Mutations in a small strand-and-helix binder for a DUF2141 domain-containing protein

The surface covered here lies on a DUF2141 domain-containing protein from Flavobacterium indicum and is built mostly from two loops. Aromatic and greasy side chains alternate on it with glycines and prolines, and lysines add positive charge. The binder is a minibinder of 73 residues, with three strands and a helix facing this patch. Every structure, contact and effect on binding described below is a plausible estimate computed by a structure prediction model, and none has been measured.

Target sequence: MRNLIFFIILSFAMSSKAQNKLTIEVNGFNNDKGQLILGICDKEVQFLKEFTYKKIEKITNGKVLVVFDNIPSGEYAVSLFHDENNNNNLDTNEYGMPIEKFGFSNNAKGKFGPPKYNDAKISINQNTEIKISLN

Starting design: EKYDEKIYAWTQQPKKGGFPKIVFLAPYRDPETGEIRYKKFGQVIIEPSYSEEELDEKYEKELPKVEEKVKAQ

This is the structural model for those sequences.
Amino acid sequence: MRNLIFFIILSFAMSSKAQNKLTIEVNGFNNDKGQLILGICDKEVQFLKEFTYKKIEKITNGKVLVVFDNIPSGEYAVSLFHDENNNNNLDTNEYGMPIEKFGFSNNAKGKFGPPKYNDAKISINQNTEIKISLN
Amino acid sequence: EKYDEKIYAWTQQPKKGGFPKIVFLAPYRDPETGEIRYKKFGQVIIEPSYSEEELDEKYEKELPKVEEKVKAQ
Repeated sequence: MRNLIFFIILSFAMSSKAQNKLTIEVNGFNNDKGQLILGICDKEVQFLKEFTYKKIEKITNGKVLVVFDNIPSGEYAVSLFHDENNNNNLDTNEYGMPIEKFGFSNNAKGKFGPPKYNDAKISINQNTEIKISLN
Repeated sequence: EKYDEKIYAWTQQPKKGGFPKIVFLAPYRDPETGEIRYKKFGQVIIEPSYSEEELDEKYEKELPKVEEKVKAQ
């Protein structure tokens, strides 16, 4: 048992290179002002609250290509918004509704708000390319 | 028509107790400031006992009433 466990630990450490490239093409911007803020979470409890990975990108000709080079295999949800005024926040009205465009992996939509985590969830087990359109 | 005149539905969370509610919003331009603002034209309170089907039914009943109120502006 001890020798088997030790071998498994060494094997796991040598095989922990299962890292994937995630490429996200984002479109649907009203204009090229401001920035795109994109976050990835790997747990349902983080969804819409905090991110494990985050990038801020400039918009060129109504498109952004966001690349993460080292995403471990697993399940994730992507959320993003067009921060038109560079205040680093998703601006909302007095009802909490976003007034800036936003989007999610799978182009997930909620009926009366943001989508559920499971609707936005994607599996990454190889180099992956996805498209997200802002709303 | 300088912007989308679509009616928006959004779940507003309570600030201090109570239940979430679907609010029906339409945009307008504030004549004093020129800013785009949203006016509430109706709501559906989301009581804990509602199934998804019950909530959908209440939403579908309220939406045409909201549409008439918005058109009357």

On the target, one loop supplies Asn93 through Ile99, with Tyr95 and Met97 prominent. The other supplies Lys111, Phe112, Gly113, Pro114 and Lys116, and Phe102 sits on a nearby strand. All mutations are in the binder. Each trial altered the current lead, which at the outset was the starting design.

Trial 1 was T11F/Q12M/K40L. Thr11, on the first strand, paired backbone to backbone with target Phe112, and its side chain also hydrogen-bonded to that residue's backbone. Gln12, beside it, and Lys40, on the third strand, both lay against target Tyr95. The triple mutation is predicted to weaken binding greatly, so the lead was unchanged. Met12 and Leu40 still met Tyr95, and Phe11 kept the backbone pairing. However, phenylalanine cannot make the side-chain hydrogen bond, a loss that may have contributed. Glu52, on the helix, also lost its salt bridge with target Lys116.

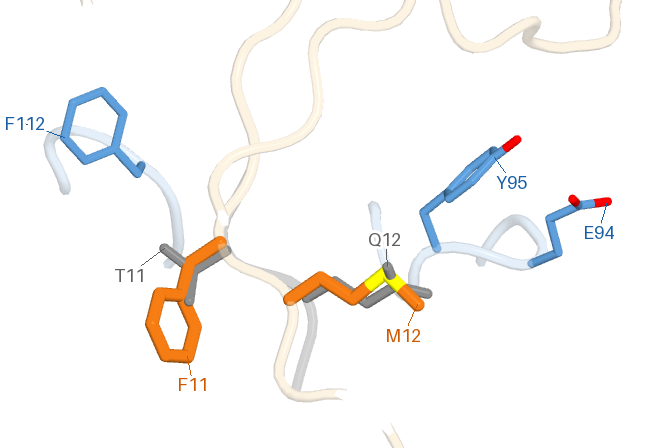
T11F and Q12M near target Glu94, Tyr95 and Phe112, with the old side chains in gray, the new ones in orange and the target residues in blue. Only one of the repeated predictions is pictured each time, with dashes for its possible hydrogen bonds; the text counts only contacts that most of the models share.

Trial 2 was Y8F/I36E. Tyr8, on the first strand, rested on target Met97, while Ile36, on the third, had no steady contact with the target. Binding is predicted to be about the same, and the lead was kept. Phe8 still covered Met97, which suggests that the tyrosine hydroxyl matters little there. Glu36 stayed clear of the target.

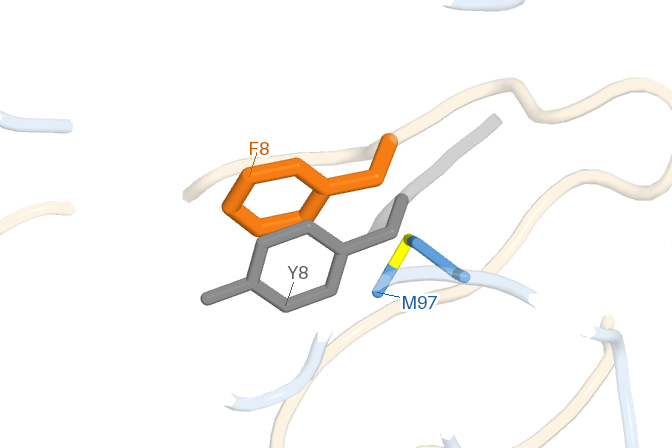
Y8F beside target Met97.

Trial 3 was W10M/K40F. Trp10, in the middle of the first strand, hydrogen-bonded through its side chain to the backbone of target Gly96 and covered Gly96, Met97, Pro98, Gly113 and Pro114. Lys40 lay on target Tyr95. The pair is expected to be a far weaker binder, and the lead stood. Phe40 held on to Tyr95, but Met10 touched only Tyr95, Gly96 and Met97. Methionine is smaller than tryptophan and cannot replace its hydrogen bond, which probably hurt.

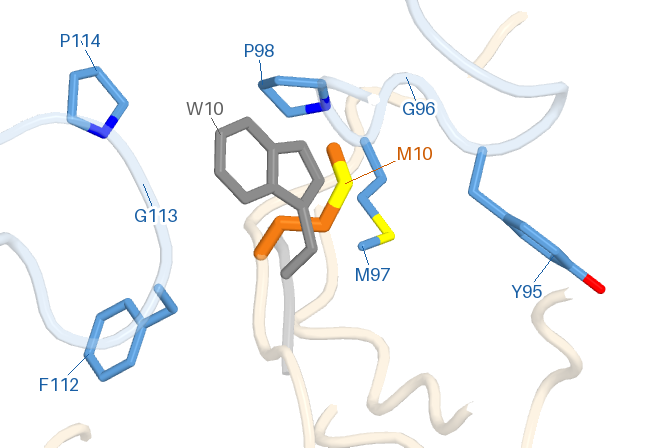
W10M among target Tyr95, Gly96, Met97, Pro98, Phe112, Gly113 and Pro114.

Trial 4 was A9I/I22Q/L25D. Ala9, on the first strand, grazed target Lys111 and Phe112. On the second strand, Ile22 rested on Phe112 and Leu25 on Tyr95 and Met97. This combination is predicted to weaken binding greatly, and none of it was kept. The model did not settle on a placement for the variant, so its new contacts cannot be read. Putting polar and charged side chains against greasy target residues is a likely part of the problem.

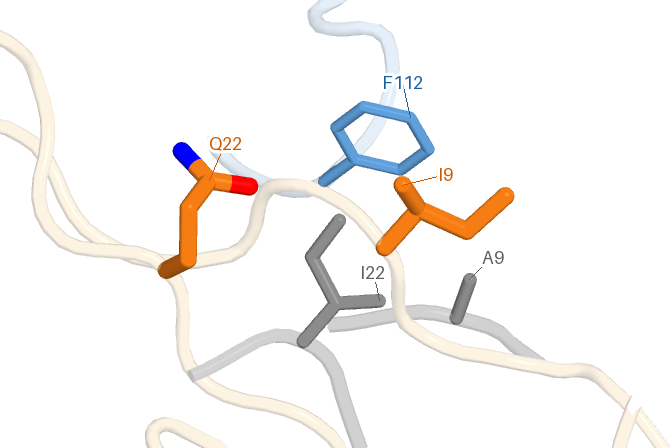
A9I and I22Q near target Phe112, with the variant laid onto the earlier design's pose.

Trial 5 was W10Y/L25F/D56E. Trp10 and Leu25 had the contacts already described, and Asp56, on the helix, formed a salt bridge with target Lys111. The variant is expected to be a weaker binder, so the lead remained in place. Phe25 kept Tyr95 and Met97, Glu56 kept the salt bridge, and Tyr10 kept its predecessor's neighbors. What disappeared was the side-chain hydrogen bond to Gly96, which may account for some of the loss.

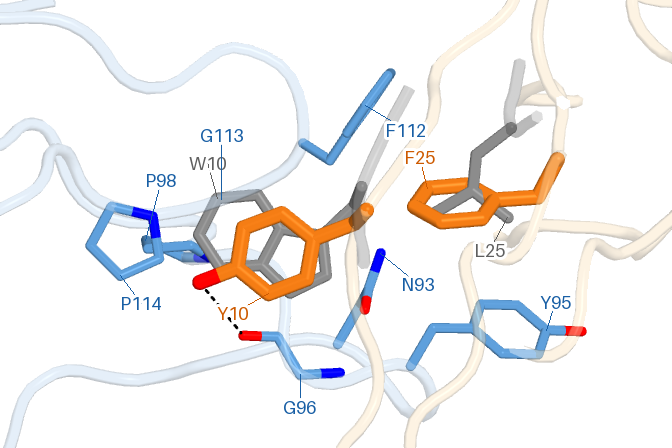
W10Y and L25F near target Asn93, Tyr95, Gly96, Pro98, Phe112, Gly113 and Pro114.

Trial 6 was E1M/K71E, at the two ends of the chain. Neither Glu1, in a loop, nor Lys71, late in the helix, had steady contact with the target. Even so, the change is predicted to weaken binding greatly, and the lead did not move. Neither new residue reached the target, and Gln12 even gained a hydrogen bond to the backbone of target Glu94. The contacts do not explain this result.

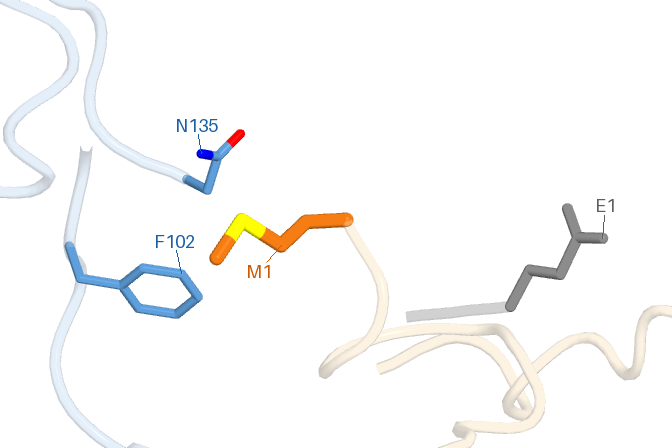
E1M with target Phe102 and Asn135, the old binder laid onto the new pose.

Trial 7 was T11F/Q12F/Y38Q. Thr11 and Gln12 contacted target Phe112 and Tyr95 as before, and Tyr38, on the third strand, lay across Asn93, Met97 and Ile99. The result is a predicted weakening of binding, with the lead retained. Phe12 stayed on Tyr95, but Phe11 again lacked the side-chain hydrogen bond, and the Glu52 salt bridge was lost. Gln38 only grazed its predecessor's neighbors, perhaps because it lacks tyrosine's aromatic ring.

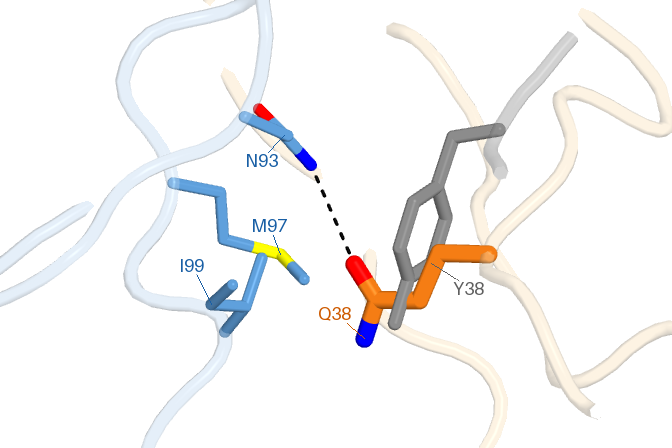
Y38Q near target Asn93, Met97 and Ile99.

Trial 8 was W10I/Q12E. It replaced the tryptophan that spanned both target loops and the glutamine on Tyr95. The double mutant is expected to be a far weaker binder, and the lead was not replaced. Ile10 touched only Gly96 and Met97, and Glu12 merely brushed Tyr95. Isoleucine is smaller than tryptophan and has no side-chain hydrogen bond to offer, a probable handicap, though the share due to Q12E is unknown.

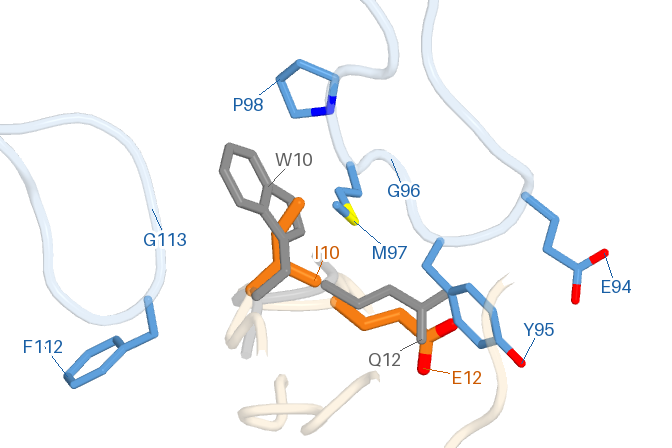
W10I and Q12E near target Glu94, Tyr95, Gly96, Met97, Pro98, Phe112 and Gly113.

Trial 9 was Y38M/L55A/D56P. Tyr38 covered target Asn93, Met97 and Ile99, Leu55, on the helix, rested on Phe112, and Asp56 paired with Lys111. Together the changes are predicted to weaken binding, and the lead held. Met38 made only glancing contacts, and Ala55 and Pro56 made no steady ones. A shorter side chain at 55 and an uncharged one at 56 probably cost the helix its grip.

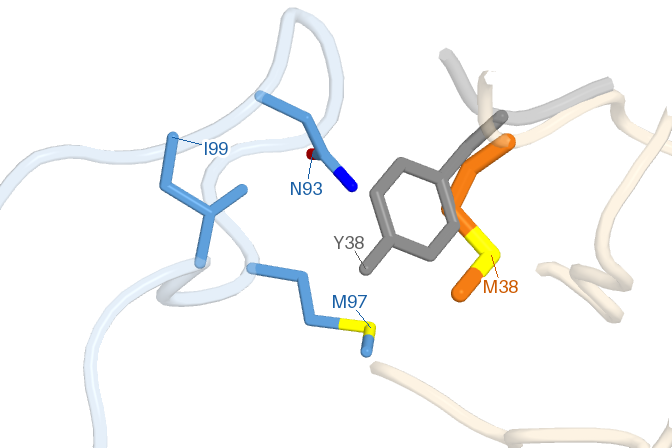
Y38M near target Asn93, Met97 and Ile99.

Trial 10 was Y8H/I22A/L55F. The original residues rested on target Met97 (Tyr8) and Phe112 (Ile22 and Leu55). Binding is predicted to be much weaker, and the lead carried on unaltered. Phe55 still met Phe112, but His8 and Ala22 had no steady contact. Alanine is probably too small to fill isoleucine's place against Phe112.

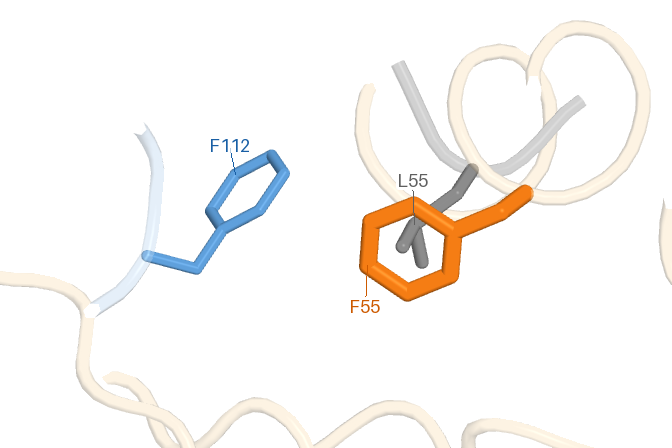
L55F beside target Phe112.

Trial 11 was Y8A/I22M/D56E, again replacing the residues facing target Met97, Phe112 and Lys111. The variant is expected to bind about as well as the lead, which was kept. Ala8 only skimmed Met97, yet Met22 stayed on Phe112 and Glu56 kept the salt bridge with Lys111. Preserving greasy bulk at 22 and negative charge at 56 may explain the tolerance.

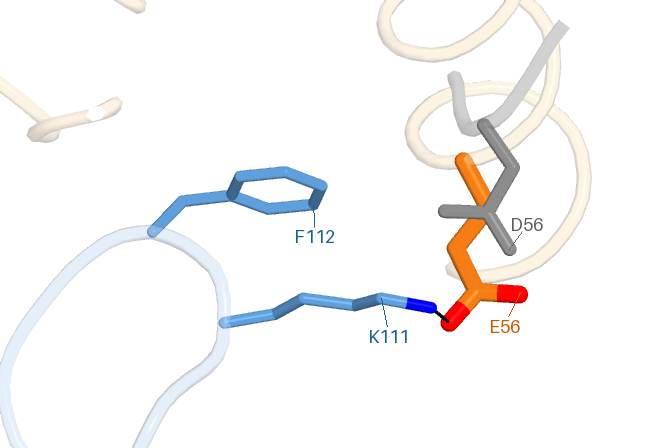
D56E near target Lys111 and Phe112.

Trial 12 was I22V/D56E/Y59Q. Ile22 and Tyr59, the latter on the helix, both rested on target Phe112, and Asp56 paired with Lys111. The set is predicted to weaken binding greatly, leaving the lead as it was. Gln59 still touched Phe112, but Val22 and Glu56 barely met their partners. Leu55 lost Phe112, and Thr11 lost its side-chain hydrogen bond. The smaller valine may have loosened the fit around Phe112.

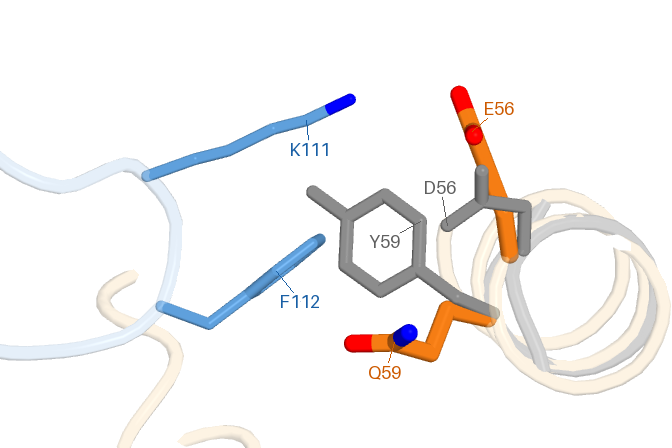
D56E and Y59Q near target Lys111 and Phe112, the old binder laid onto the new pose.

Trial 13 was Q12I/L25V/K40I. All the original residues lay on target Tyr95, and Leu25 also touched Met97. The variant is expected to be a weaker binder, so the lead stayed. Every replacement kept its predecessor's contacts, although Val23, on the second strand, lost Tyr95. That loss alone hardly explains the outcome.

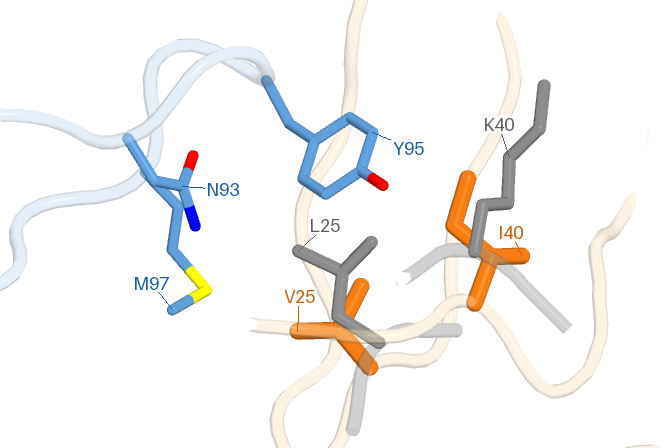
L25V and K40I near target Asn93, Tyr95 and Met97.

Trial 14 was V23L/Y38M/E52Y. Val23 rested on target Tyr95, Tyr38 covered Asn93, Met97 and Ile99, and Glu52 paired with Lys116. Binding is predicted to weaken greatly, and the lead was retained. Leu23 kept Tyr95, Met38 kept only Met97, and Tyr52 turned to Phe112. An uncharged tyrosine cannot replace the salt bridge, one likely cost among several.

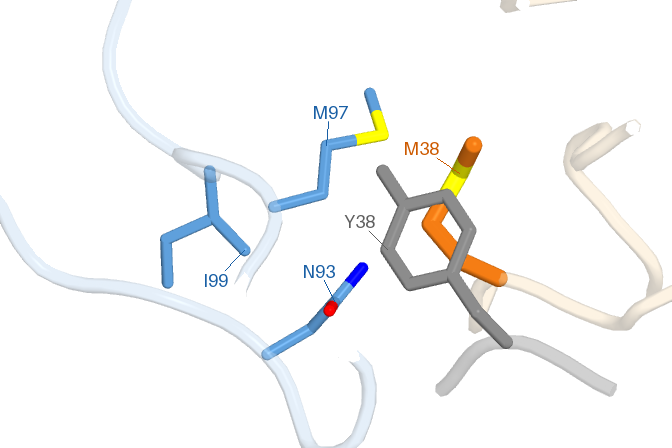
Y38M near target Asn93, Met97 and Ile99.

Trial 15 was E52L/Y59H, on the helix, where Glu52 paired with target Lys116 and Tyr59 rested on Phe112. This variant is expected to be a far weaker binder, and the lead persisted. His59 still met Phe112, but Leu52 found no steady contact. Leucine has no charge to offer Lys116, which fits the loss.

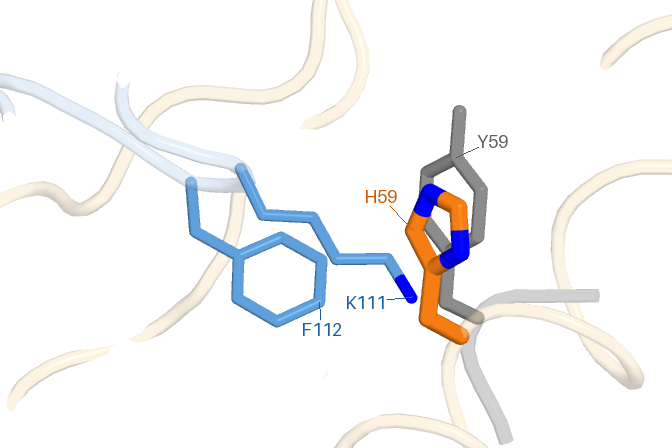
Y59H near target Lys111 and Phe112.

Trial 16 was K61E/K65E, two charge reversals on the helix at positions without steady target contact. Predicted binding was essentially unchanged, and the lead was kept. Neither glutamate reached the target, in keeping with the flat result.

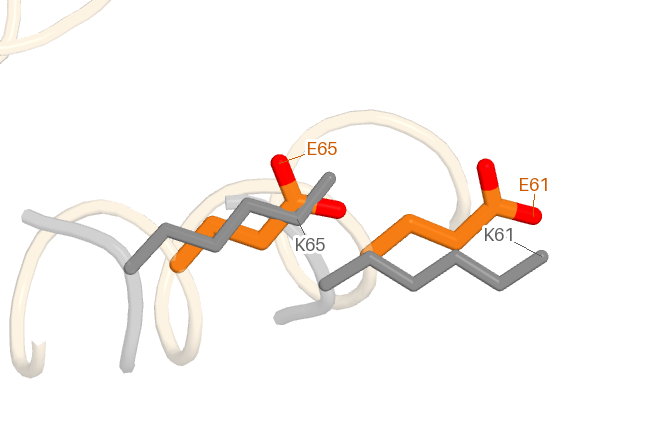
K61E and K65E on the binder helix, with no target residue close enough to be drawn.

Trial 17 was L25N/V66A. Leu25 lay on target Tyr95 and Met97, while Val66, on the helix, touched nothing on the target. The pair is predicted to strengthen binding, and both mutations entered the current lead. Asn25 kept both neighbors and added a hydrogen bond to Asn93, a plausible source of the gain, though V66A was not tested apart. Trp10 now also reached Phe102, and Gln12 hydrogen-bonded to the backbone of Glu94.

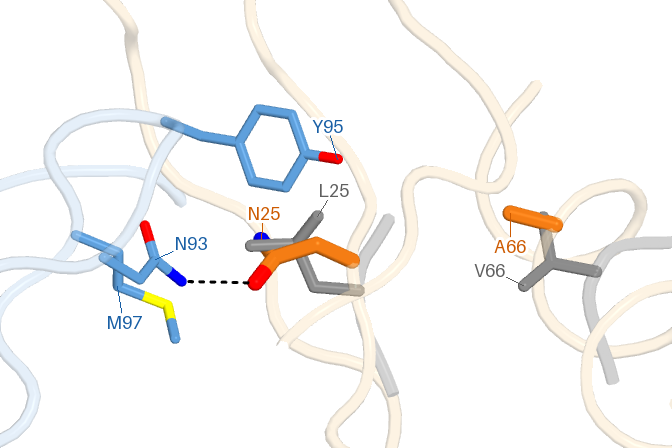
L25N and V66A, with target Asn93, Tyr95 and Met97.

Trial 18 was W10H/R37N/D56L, made on the new lead. Trp10 bonded to the Gly96 backbone and covered target Met97, Pro98, Phe102, Gly113 and Pro114. Asp56 paired with Lys111, and Arg37, on the third strand, had no steady contact. The variant is expected to be a far weaker binder, so the lead of trial 17 stood. Its placement was too uncertain to read contacts from, but leucine certainly cannot form the salt bridge with Lys111.

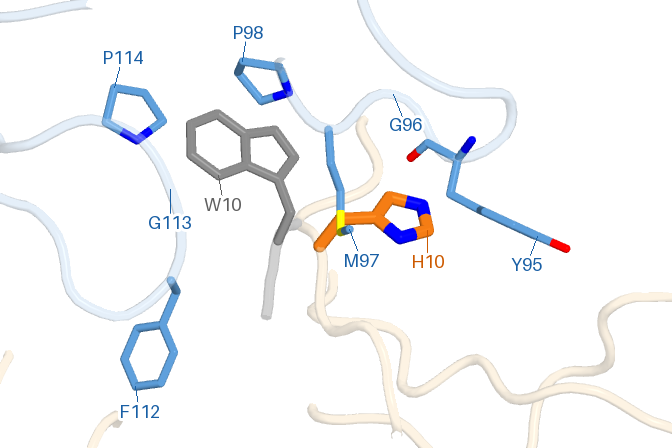
W10H near target Tyr95, Gly96, Met97, Pro98, Phe112, Gly113 and Pro114.

Trial 19 was Q12E/N25L/P27K. Gln12 lay on target Tyr95 and bonded to the Glu94 backbone, Asn25 bonded to Asn93 and touched Tyr95 and Met97, and Pro27, on the second strand, had no steady contact. The combination is predicted to strengthen binding, and all of it was carried forward, returning position 25 to leucine. Glu12 and Leu25 kept the neighbors but not the hydrogen bonds, and Lys27 stayed off the target. The contacts do not account for the gain.

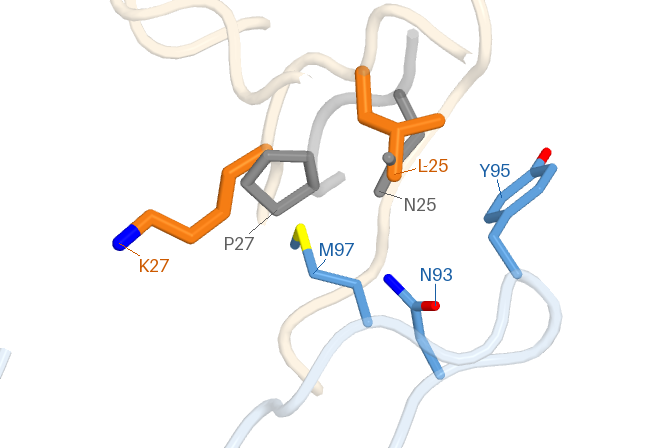
N25L and P27K, with target Asn93, Tyr95 and Met97.

The trial 19 design is the overall best and is expected to be a far stronger binder than the starting design, from which it differs by Q12E, P27K and V66A.

Final design: EKYDEKIYAWTEQPKKGGFPKIVFLAKYRDPETGEIRYKKFGQVIIEPSYSEEELDEKYEKELPKAEEKVKAQ

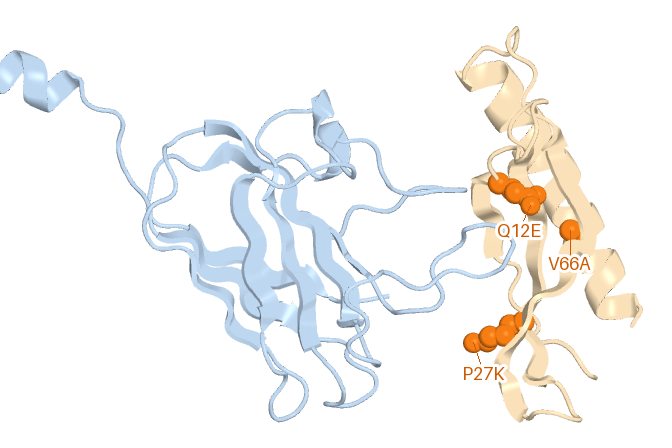
The whole final complex, with the target in pale blue, the binder in pale orange and the side chains that differ from the start as orange spheres.

For this target, the predictions favor a broad aromatic side chain that can also hydrogen-bond at position 10, where tryptophan bridges the two loops. Methionine, tyrosine, isoleucine and histidine all appeared in weaker variants, though always with other mutations. Tyr38 suits Asn93, Met97 and Ile99 better than glutamine or methionine seemed to. Phe112 wants greasy bulk from position 22, where isoleucine or methionine served and alanine, valine and glutamine came with large losses. Leu55 and Tyr59 support it from the helix. Thr11 is best left alone, since phenylalanine there gave up a hydrogen bond.

The target's lysines call for negative charge: Glu52 for Lys116, and aspartate or glutamate at 56 for Lys111. Uncharged replacements at either position accompanied weaker predictions. Around Tyr95, greasy replacements for Gln12 or Lys40 never accompanied a gain, whereas Glu12 appeared in both a much weaker variant and the best one. Position 25 accepted leucine or asparagine, so its preference is unsettled, as is Tyr8's importance. Residues away from the interface are not automatically free to change, as the chain-end mutations showed.